Reading antibody substitutions against a YafQ family toxin

How does an antibody settle onto a surface where charged and greasy side chains lie side by side? Burying a charge means stripping away its water, while covering a hydrophobic patch calls for a matching shape. This site, on a type II toxin-antitoxin system YafQ family toxin from Parasutterella, poses both problems: its helices carry lysines, an arginine and a glutamate among leucines and an isoleucine. All the structures and binding outcomes here come from computation, and none has been measured.

The target sequence is: MKVKISPSFKKDLKKARKSGRSIGHLEEVINQIQNGCLDPKWKDHPLVGHWVPHRELHLASDFLLVYRIEAGAIVLSRLGSHSELFNKVKR

The starting antibody Fv, which is the first working design, is: VH: QVQLVQSGAEVKKPGASVKVSCKGSGYTFTDDFIHWVRQAPGQRLEWIGEIDPDDGETYYNQKFKGRVTLTVDISASTAYMELSSLRSEDTAVYYCARGTFADDLLLTLDVWGQGTLVTVSS VL: DVVMTQSPLSLPVTPGEPASISCRSSQSLVNRFGVTDLNWYLQKPGQSPQLLIYGASNRFSGVPDRFSGSGSGTDFTLKISRVEAEDVGVYYCMQNRQRTATFGQGTKVEIK

The two are predicted to dock like this:
């Protein structure tokens, strides 16, 4: 399963990389999704509204991954805190 | 089309500083990193450092730390590399390149500037 | 820093002949996805480098299919199935598994 990223995710990823937030957790989670064995500890669940068909999971306390599965690819859409992702007008 | 255009060749004396510019066009300048790489005559490519234009954060090859400064002017879509305390071994072509995350989270240098020759001589 | 070692350093070829370039890294370039952070660049005479291959085996947009990359871990190969005159120049492998990127010595491909 290929991994694809959006322009918004590129910005989010740069910010997370520079702040020292765990890229290892992101890599671990993506590997688990690719293998079809996502650990329940990540609290993966579907989003609603205009976010459909995106899903959200928790990489750490208040550190979220928003993604979707599309045509057999994992599309990474957003990365960050709840307020960064849901309190702003963004895609 | 994505393009990086660099400033012209420079001739400097040992002990001086040089500042090379790199103007980006054809993309959102703050979306991607700007990397700097040099090549001394007949030598391999050598990575100098990177800057994120969005917030100005830099990361340097330790070899150059203390002598190199990377900056950006977002309003001009331009990155700068300043190298101080120049020596003859700093004679090289200096390149800027766009660092972007490809799919699978791979960072690539996909677009390069034309290069800027910096000559350090007495 | 990760040391990148290329061989051969000079590769004279006859047009239409295949070419093969080796690159070795001092440590594994495979990330936790199983994806390899190894790129190949071509620097044609008098030009800036251009990206050919990323992720060890993915051709960059516009790169002819005569170029192919392979390998994983620490041993990598770039192949040109039939060398054309426009393929002359210096080929570099580059790792970016660590934040400080490093390049190989280069392999000069030239027509003999």
């Amino acid at each position: 399963m290929k991994v694809k990223i959006s322009p918004s995710f590129k910005k989010d990823l740069k910010k997370a990389r520079k702040s020292g937030r765990s890229i290892g957790h992101l890599e671990e989670v993506i590997n688990q999704i690719q293998n079809g064995c996502l650990d329940p500890k990540w609290k993966d669940h579907p989003l609603v509204g205009h976010w459909v068909p995106h899903r959200e999971l928790h990489l750490a306390s208040d550190f979220l991954l928003v993604y979707r599965i599309e045509a057999g690819a994992i599309v990474l859409s957003r990365l960050g805190s709840h307020s960064e992702l849901f309190n702003k007008v963004k895609r | 089309q994505v393009q990086l255009v660099q400033s012209g060749a420079e001739v400097k004396k040992p002990g001086a500083s040089v500042k090379v510019s790199c103007k980006g066009s054809g993309y959102t300048f703050t979306d991607d990193f700007i990397h700097w790489v040099r090549q001394a005559p007949g030598q391999r490519l050598e990575w100098i450092g990177e800057i994120d234009p969005d917030d100005g954060e830099t990361y340097y090859n330790q070899k150059f730390k203390g002598r190199v400064t990377l900056t950006v002017d977002i309003s001009a879509s331009t990155a700068y590399m300043e190298l101080s305390s120049l020596r003859s071994e700093d004679t090289a072509v200096y390149y800027c390149a766009r660092g972007t995350f490809a799919d699978d989270l791979l960072l690539t240098l996909d677009v390069w500037g034309q290069g800027t020759l910096v000559t350090v001589s007495s | 820093d990760v040391v990148m070692t290329q061989s051969p350093l000079s590769l004279p070829v006859t047009p239409g002949e295949p070419a093969s370039i080796s690159c070795r890294s001092s440590q594994s370039l495979v990330n936790r996805f199983g994806v390899t952070d190894l790129n190949w660049y071509l620097q044609k005479p008098g030009q800036s480098p251009q990206l050919l291959i990323y992720g060890a085996s993915n051709r960059f947009s516009g790169v002819p299919d005569r170029f192919s990359g392979s390998g994983s871990g620490t041993d990598f190969t770039l192949k040109i199935s039939r060398v054309e005159a426009e393929d002359v120049g210096v080929y570099y492998c580059m790792q970016n598994r660590q934040r400080t990127a490093t390049f190989g010595q280069g392999t000069k491909v030239e027509i003999k």

Residues are numbered sequentially along each chain, without an antibody numbering scheme.

What does light R32N do? Light Arg32, in CDR-L1, makes no lasting contact with the target, and asparagine is shorter and uncharged.

Prediction: The candidate ranks higher and becomes the working design. Light Asn32 has no steady partner either, and elsewhere heavy Asp104 now lies near the similarly charged target Glu27. These contacts do not explain the gain, though shedding a positive charge may help against a lysine-rich site.

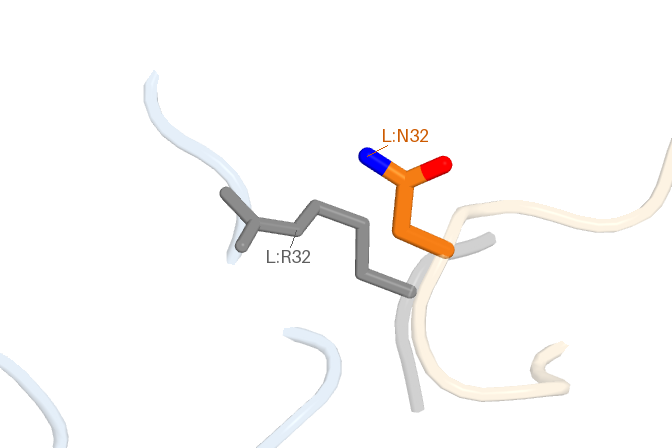
Light R32N, with the old binder laid onto the new pose, shows the old side chain in gray and the new in orange; target residues, blue in close-ups, are too distant to be drawn. Each close-up shows one of several predicted models, with close polar atoms joined by dashes; a bond that most other predictions lack is treated as absent in the text.

Heavy Leu105, in CDR-H3, rests against target Leu26. What happens when heavy L105N puts a polar side chain of similar size there?

Prediction: It scores about level with the working design and is set aside. Heavy Asn105 touches target Leu13, Ile23 and Leu26, while light Asn31 gains a hydrogen bond to target Ser22 and light Phe33 meets target Ala60. The added contacts may be offset by the cost of placing an amide among hydrophobic residues.

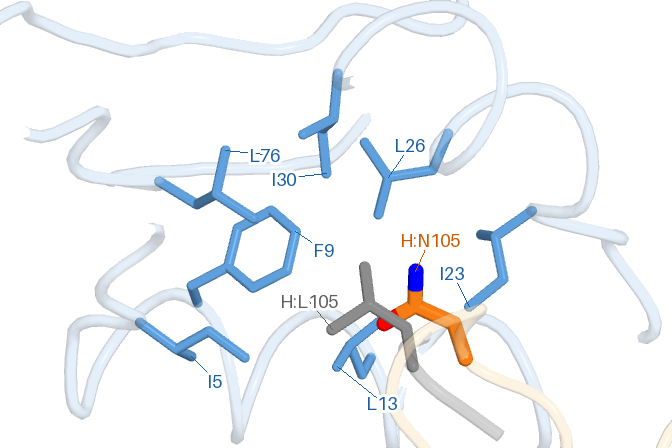
Heavy L105N is shown with target Ile5, Phe9, Leu13, Ile23, Leu26, Ile30 and Leu76.

How does the complex respond to heavy D52K? This reverses the charge of heavy Asp52 in CDR-H2, which lies against target Lys14 and Lys18 and forms salt bridges with both.

Prediction: The candidate is predicted to bind far worse and is dropped. No reliable pose emerges, so its contacts cannot be read. Most likely, a lysine placed between the target lysines turns attraction into repulsion.

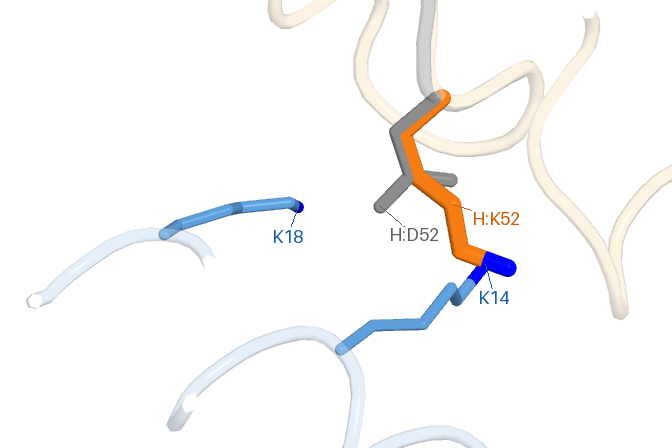
Heavy D52K is laid onto the earlier design's pose beside target Lys14 and Lys18.

In CDR-L1, light Phe33 covers the target loop residues Ser22, Gly24 and His25. What follows when light F33T trades its ring for a small polar side chain?

Prediction: The ranking hardly moves, and the working design stays. Light Thr33 makes no persistent target contact, and heavy Asp104 is no longer close to target Glu27. Either the ring contributes little, or the eased repulsion makes up for its loss.

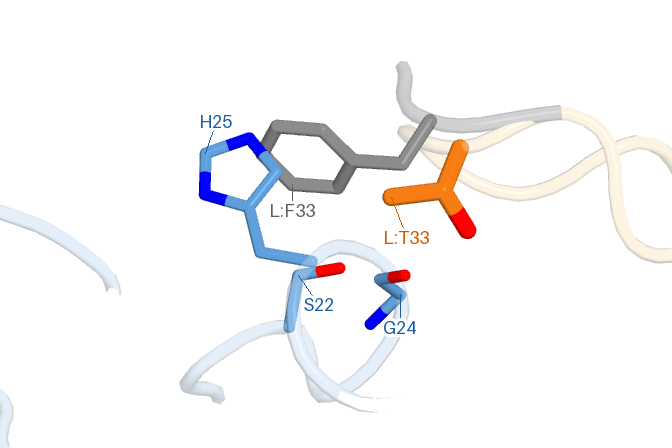
Light F33T is shown with target Ser22, Gly24 and His25.

Heavy Asp32, in CDR-H1, forms a salt bridge with target Lys10. How does heavy D32S fare, with a side chain that is polar but neutral?

Prediction: It scores below the working design and is not kept. Heavy Ser32 only grazes target Lys14. The missing salt bridge is the probable cause, and the separation of heavy Asp104 from target Glu27, seen here too, does not appear to compensate.

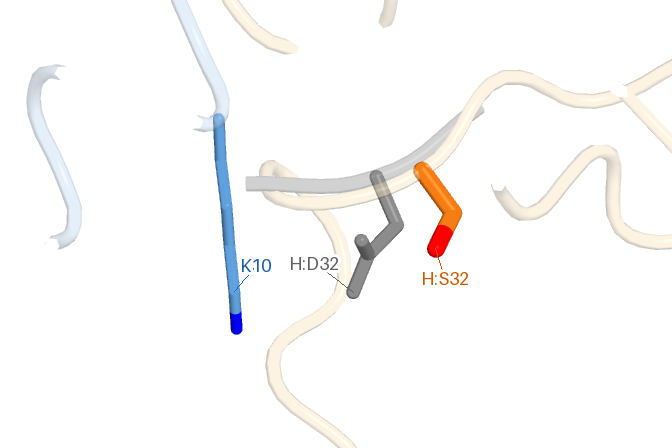
Heavy D32S is shown with target Lys10.

What about light N96I, in CDR-L3? Light Asn96 hydrogen-bonds to target Arg17, and the substitution exchanges its amide for a branched hydrocarbon.

Prediction: Binding is expected to be much the same, so the asparagine stays. Light Ile96 just brushes target Arg17. Meanwhile heavy Glu57 gains a salt bridge to target Lys18 and heavy Asp104 parts from target Glu27, which may balance the lost hydrogen bond.

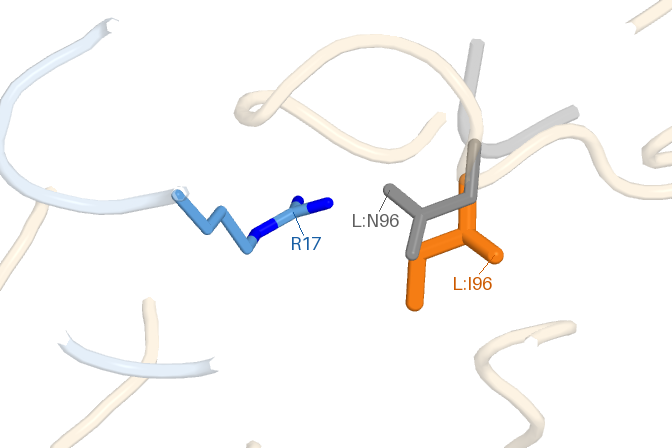
Light N96I is shown with target Arg17, the old binder laid onto the new pose.

Light F33Y adds a hydroxyl to the ring that lies on target Ser22, Gly24 and His25. Where does this candidate rank?

Prediction: It ranks alongside the working design and is not carried forward. The pose shifts, taking light Tyr33 to target Val3, Glu27, Ile30 and Asn31. Heavy Asp104 gains hydrogen bonds to the backbone of target Val3, while heavy Phe33 leaves target Arg17 and Lys18 and heavy Phe101 leaves target Lys14. This looks like an even exchange of contacts.

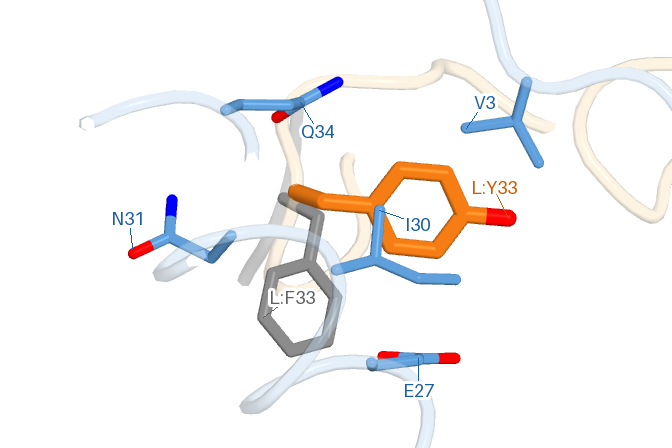
Light F33Y is shown with target Val3, Glu27, Ile30, Asn31 and Gln34, the old binder laid onto the new pose.

Light Arg99, in CDR-L3, leans on target Lys18 and holds its positive charge near target Arg17. What if light R99G removes the side chain altogether?

Prediction: The candidate is predicted to bind about as well, and the arginine remains. Light Gly99 has no steady hold on the target. The pose again shifts, with heavy Asp104 reaching the backbone of target Val3 as heavy Phe33 and Phe101 give up some packing. Relief from repulsion may roughly cancel the lost contact.

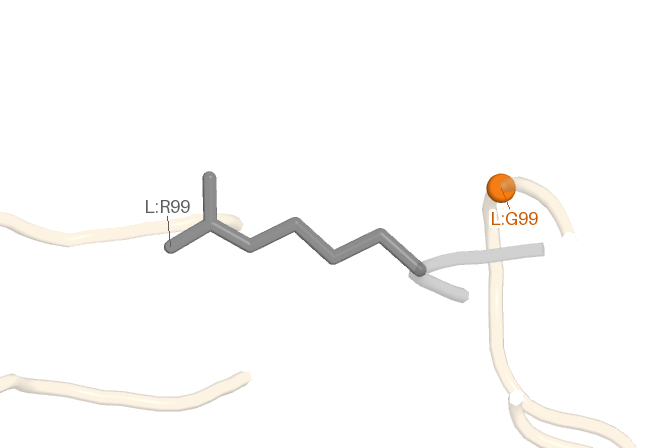
Light R99G is shown with the old binder laid onto the new pose and no target residue near enough to draw.

In the working design, heavy Asp104 of CDR-H3 sits near target Glu27, another acid. What is the effect of heavy D104N, which swaps the carboxylate for an amide?

Prediction: This candidate is expected to be a stronger binder, and the substitution joins light R32N in the working design. Heavy Asn104 touches target Glu27 only lightly, and heavy Leu105 gains contact with target Phe9. The likely benefit is that asparagine removes the repulsion while keeping nearly the same shape.

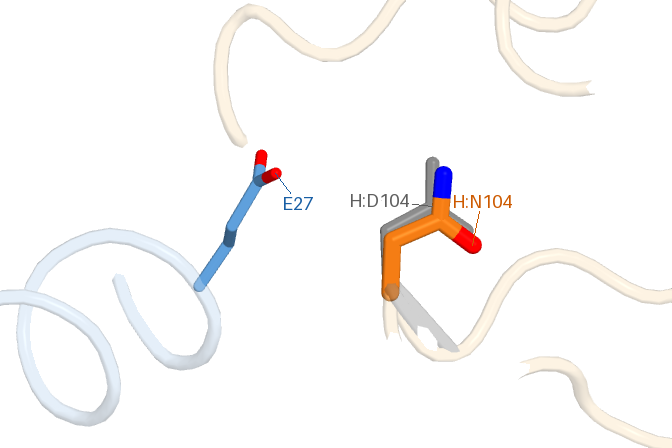
Heavy D104N is shown with target Glu27.

Heavy Glu57, in CDR-H2, lies against target Lys18. What comes of heavy E57R, which makes the side chain longer and positive?

Prediction: It ranks lower and is discarded. Heavy Arg57 still touches target Lys18, but heavy Leu105 loses target Phe9. Setting a positive charge beside the lysine probably accounts for the decline: a contact can persist while its electrostatics turn unfavorable.

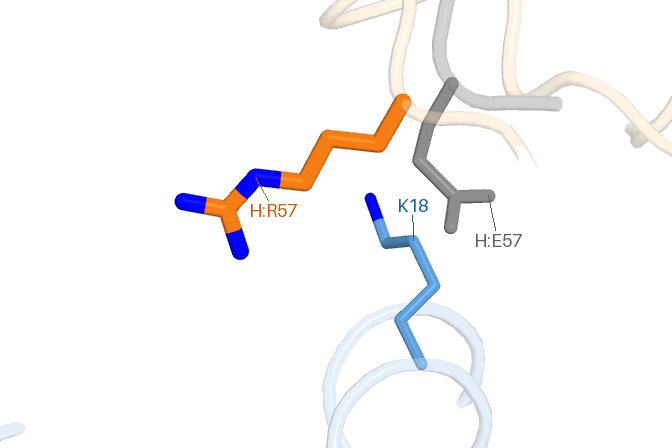
Heavy E57R is shown with target Lys18.

How does heavy D32Q compare with the working design? It replaces the aspartate that pairs with target Lys10 by a longer, neutral amide.

Prediction: The substitution is predicted to destabilize the complex, so the aspartate is retained. Heavy Gln32 makes only glancing contact with target Lys10 and Lys14. Since serine and glutamine both fall short, the negative charge seems to be what matters here.

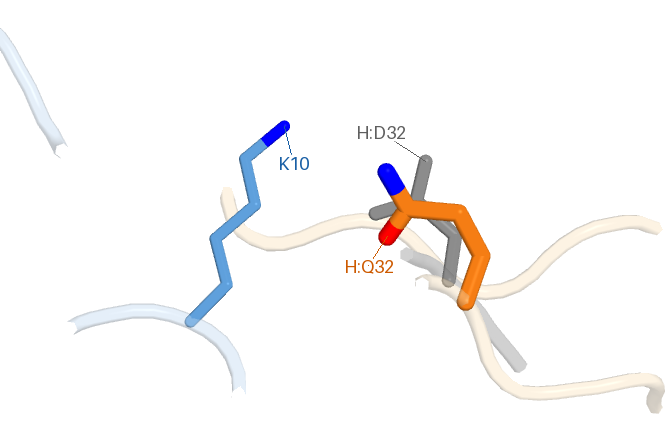
Heavy D32Q is shown with target Lys10.

Light R99Y puts a neutral aromatic ring in place of the arginine that touches target Lys18 and lies near target Arg17. Which way, if any, does the ranking move?

Prediction: The candidate scores far below the working design and is rejected. Light Tyr99 hydrogen-bonds to target Arg17, and heavy Phe101 also reaches that residue. However, the target arginine loses its packing with heavy Phe33 and Leu107 and its hydrogen bond with light Asn96. The rigid ring may disturb this arrangement more than the new contacts can repay.

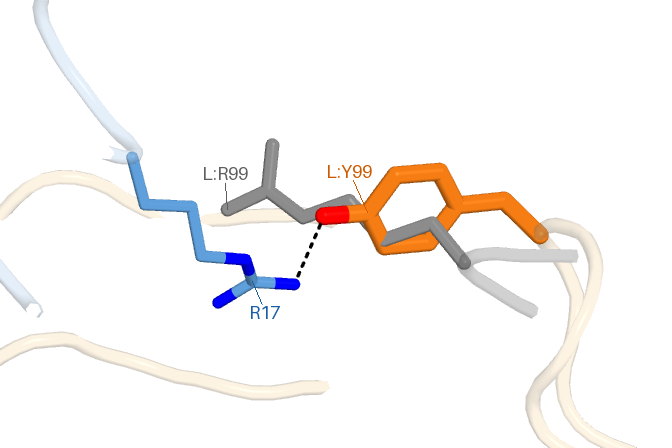
Light R99Y is shown with target Arg17, the old binder laid onto the new pose.

What does heavy D52K do now that the working design contains heavy D104N? Heavy Asp52 still nestles against target Lys14 and Lys18, salt-bridged to each.

Prediction: Once more it ranks far lower, yields no dependable pose and is left out. The repeat supports the inference that these target lysines favor an acidic partner and repel a basic one.

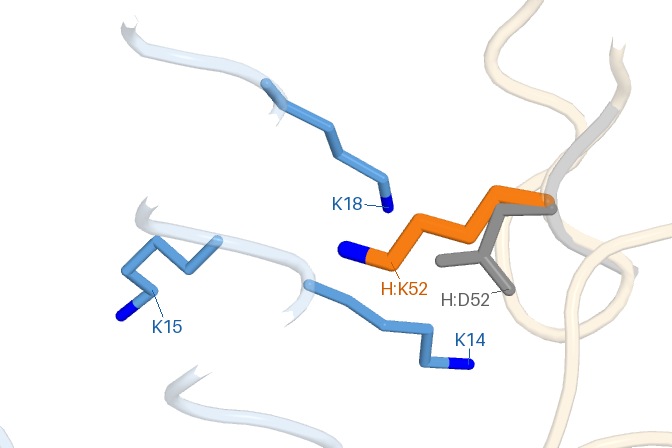
Heavy D52K is laid onto the earlier design's pose beside target Lys14, Lys15 and Lys18.

Heavy Thr100, in CDR-H3, is only just in contact with target Lys10. What results from heavy T100E, which brings more reach and a negative charge?

Prediction: Predicted binding is essentially unchanged, and the threonine stays. Heavy Glu100 does form a salt bridge with target Lys10. That lysine already pairs with heavy Asp32, so another acid may earn no more than it costs to strip of water.

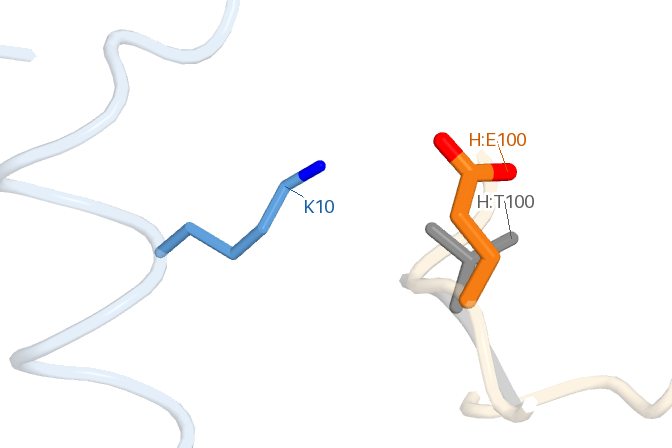
Heavy T100E is shown with target Lys10.

Heavy Leu105 now sits against target Ile5, Phe9, Leu26 and Leu76. What happens when heavy L105G leaves only backbone at this position?

Prediction: The candidate is predicted to bind far better and becomes the working design. Heavy Gly105 merely skims target Leu13, Ile23 and Leu26, but contacts appear elsewhere: heavy Asn104 hydrogen-bonds to target Glu27, heavy Asp103 meets target Val3, and heavy Glu50 lies against target Arg17. Glycine's small size and backbone freedom may let CDR-H3 settle more favorably. That would fit the lack of gain with the bulkier asparagine, although that candidate lacks heavy D104N.

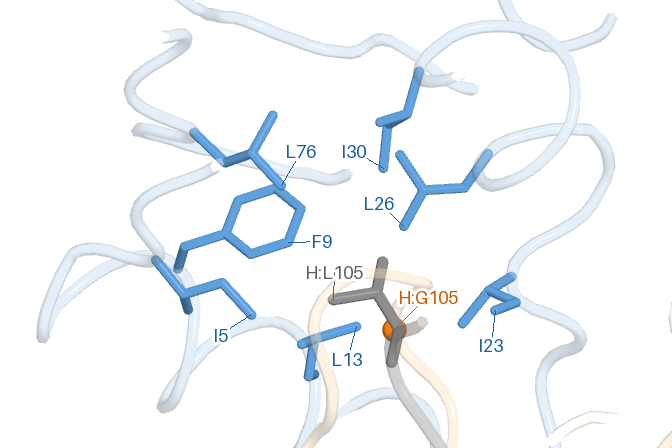
Heavy L105G is shown with target Ile5, Phe9, Leu13, Ile23, Leu26, Ile30 and Leu76.

Light Arg99 now touches both target Arg17 and Lys18, its charge still close to the former. How does reversing that charge with light R99E turn out?

Prediction: It is expected to be a far weaker binder and is not adopted. With no trustworthy pose, there are no contacts to explain the result. Simple charge matching would suggest a gain, but glutamate may be unwelcome near the heavy-chain acids already gathered around these target residues.

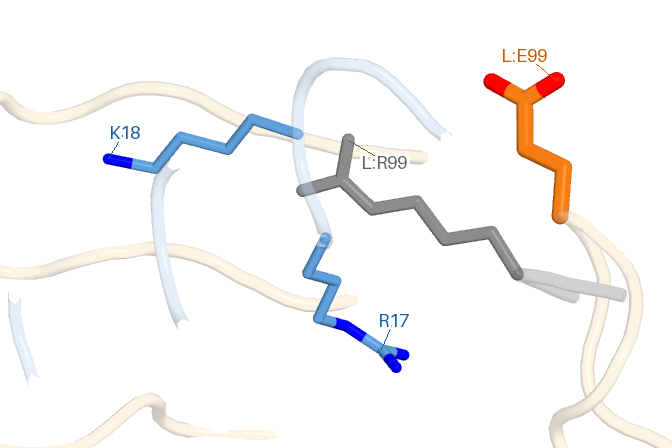
Light R99E is laid onto the earlier design's pose beside target Arg17 and Lys18.

The best design of the series carries light R32N + heavy D104N + heavy L105G. It ranks far higher than the start, and its interface is modelled with confidence.

Its sequence is: VH: QVQLVQSGAEVKKPGASVKVSCKGSGYTFTDDFIHWVRQAPGQRLEWIGEIDPDDGETYYNQKFKGRVTLTVDISASTAYMELSSLRSEDTAVYYCARGTFADNGLLTLDVWGQGTLVTVSS VL: DVVMTQSPLSLPVTPGEPASISCRSSQSLVNNFGVTDLNWYLQKPGQSPQLLIYGASNRFSGVPDRFSGSGSGTDFTLKISRVEAEDVGVYYCMQNRQRTATFGQGTKVEIK

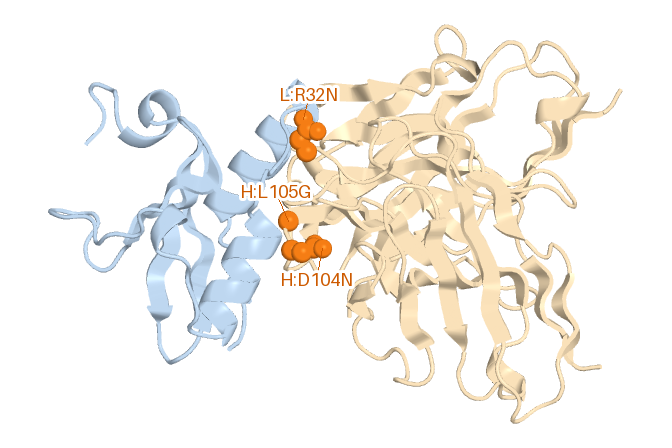
The whole final complex is shown with the target in pale blue, the binder in pale orange and the side chains that differ from the start as orange spheres.

Taken together, the predictions favor heavy-chain acids facing the target's basic helix: heavy Asp32 at target Lys10, heavy Asp52 at target Lys14 and Lys18, and heavy Glu57 beside target Lys18. Heavy Glu50 and Asp55 add salt bridges, and heavy Phe33, Phe101 and Leu107 supply hydrophobic packing along the same helix, though no candidate tests those positions. Near target Glu27 and the neighboring hydrophobic patch, the preference is for a neutral amide at heavy 104 followed by glycine at heavy 105.

On the light chain, the predictions favor asparagine over arginine at position 32 and tolerate the substitutions tried at 33 and 96. Light 99 accepts arginine or glycine. The changes they argue against are tyrosine or glutamate at light 99, loss of the negative charge at heavy 32, and a positive side chain at heavy 57 or, especially, heavy 52.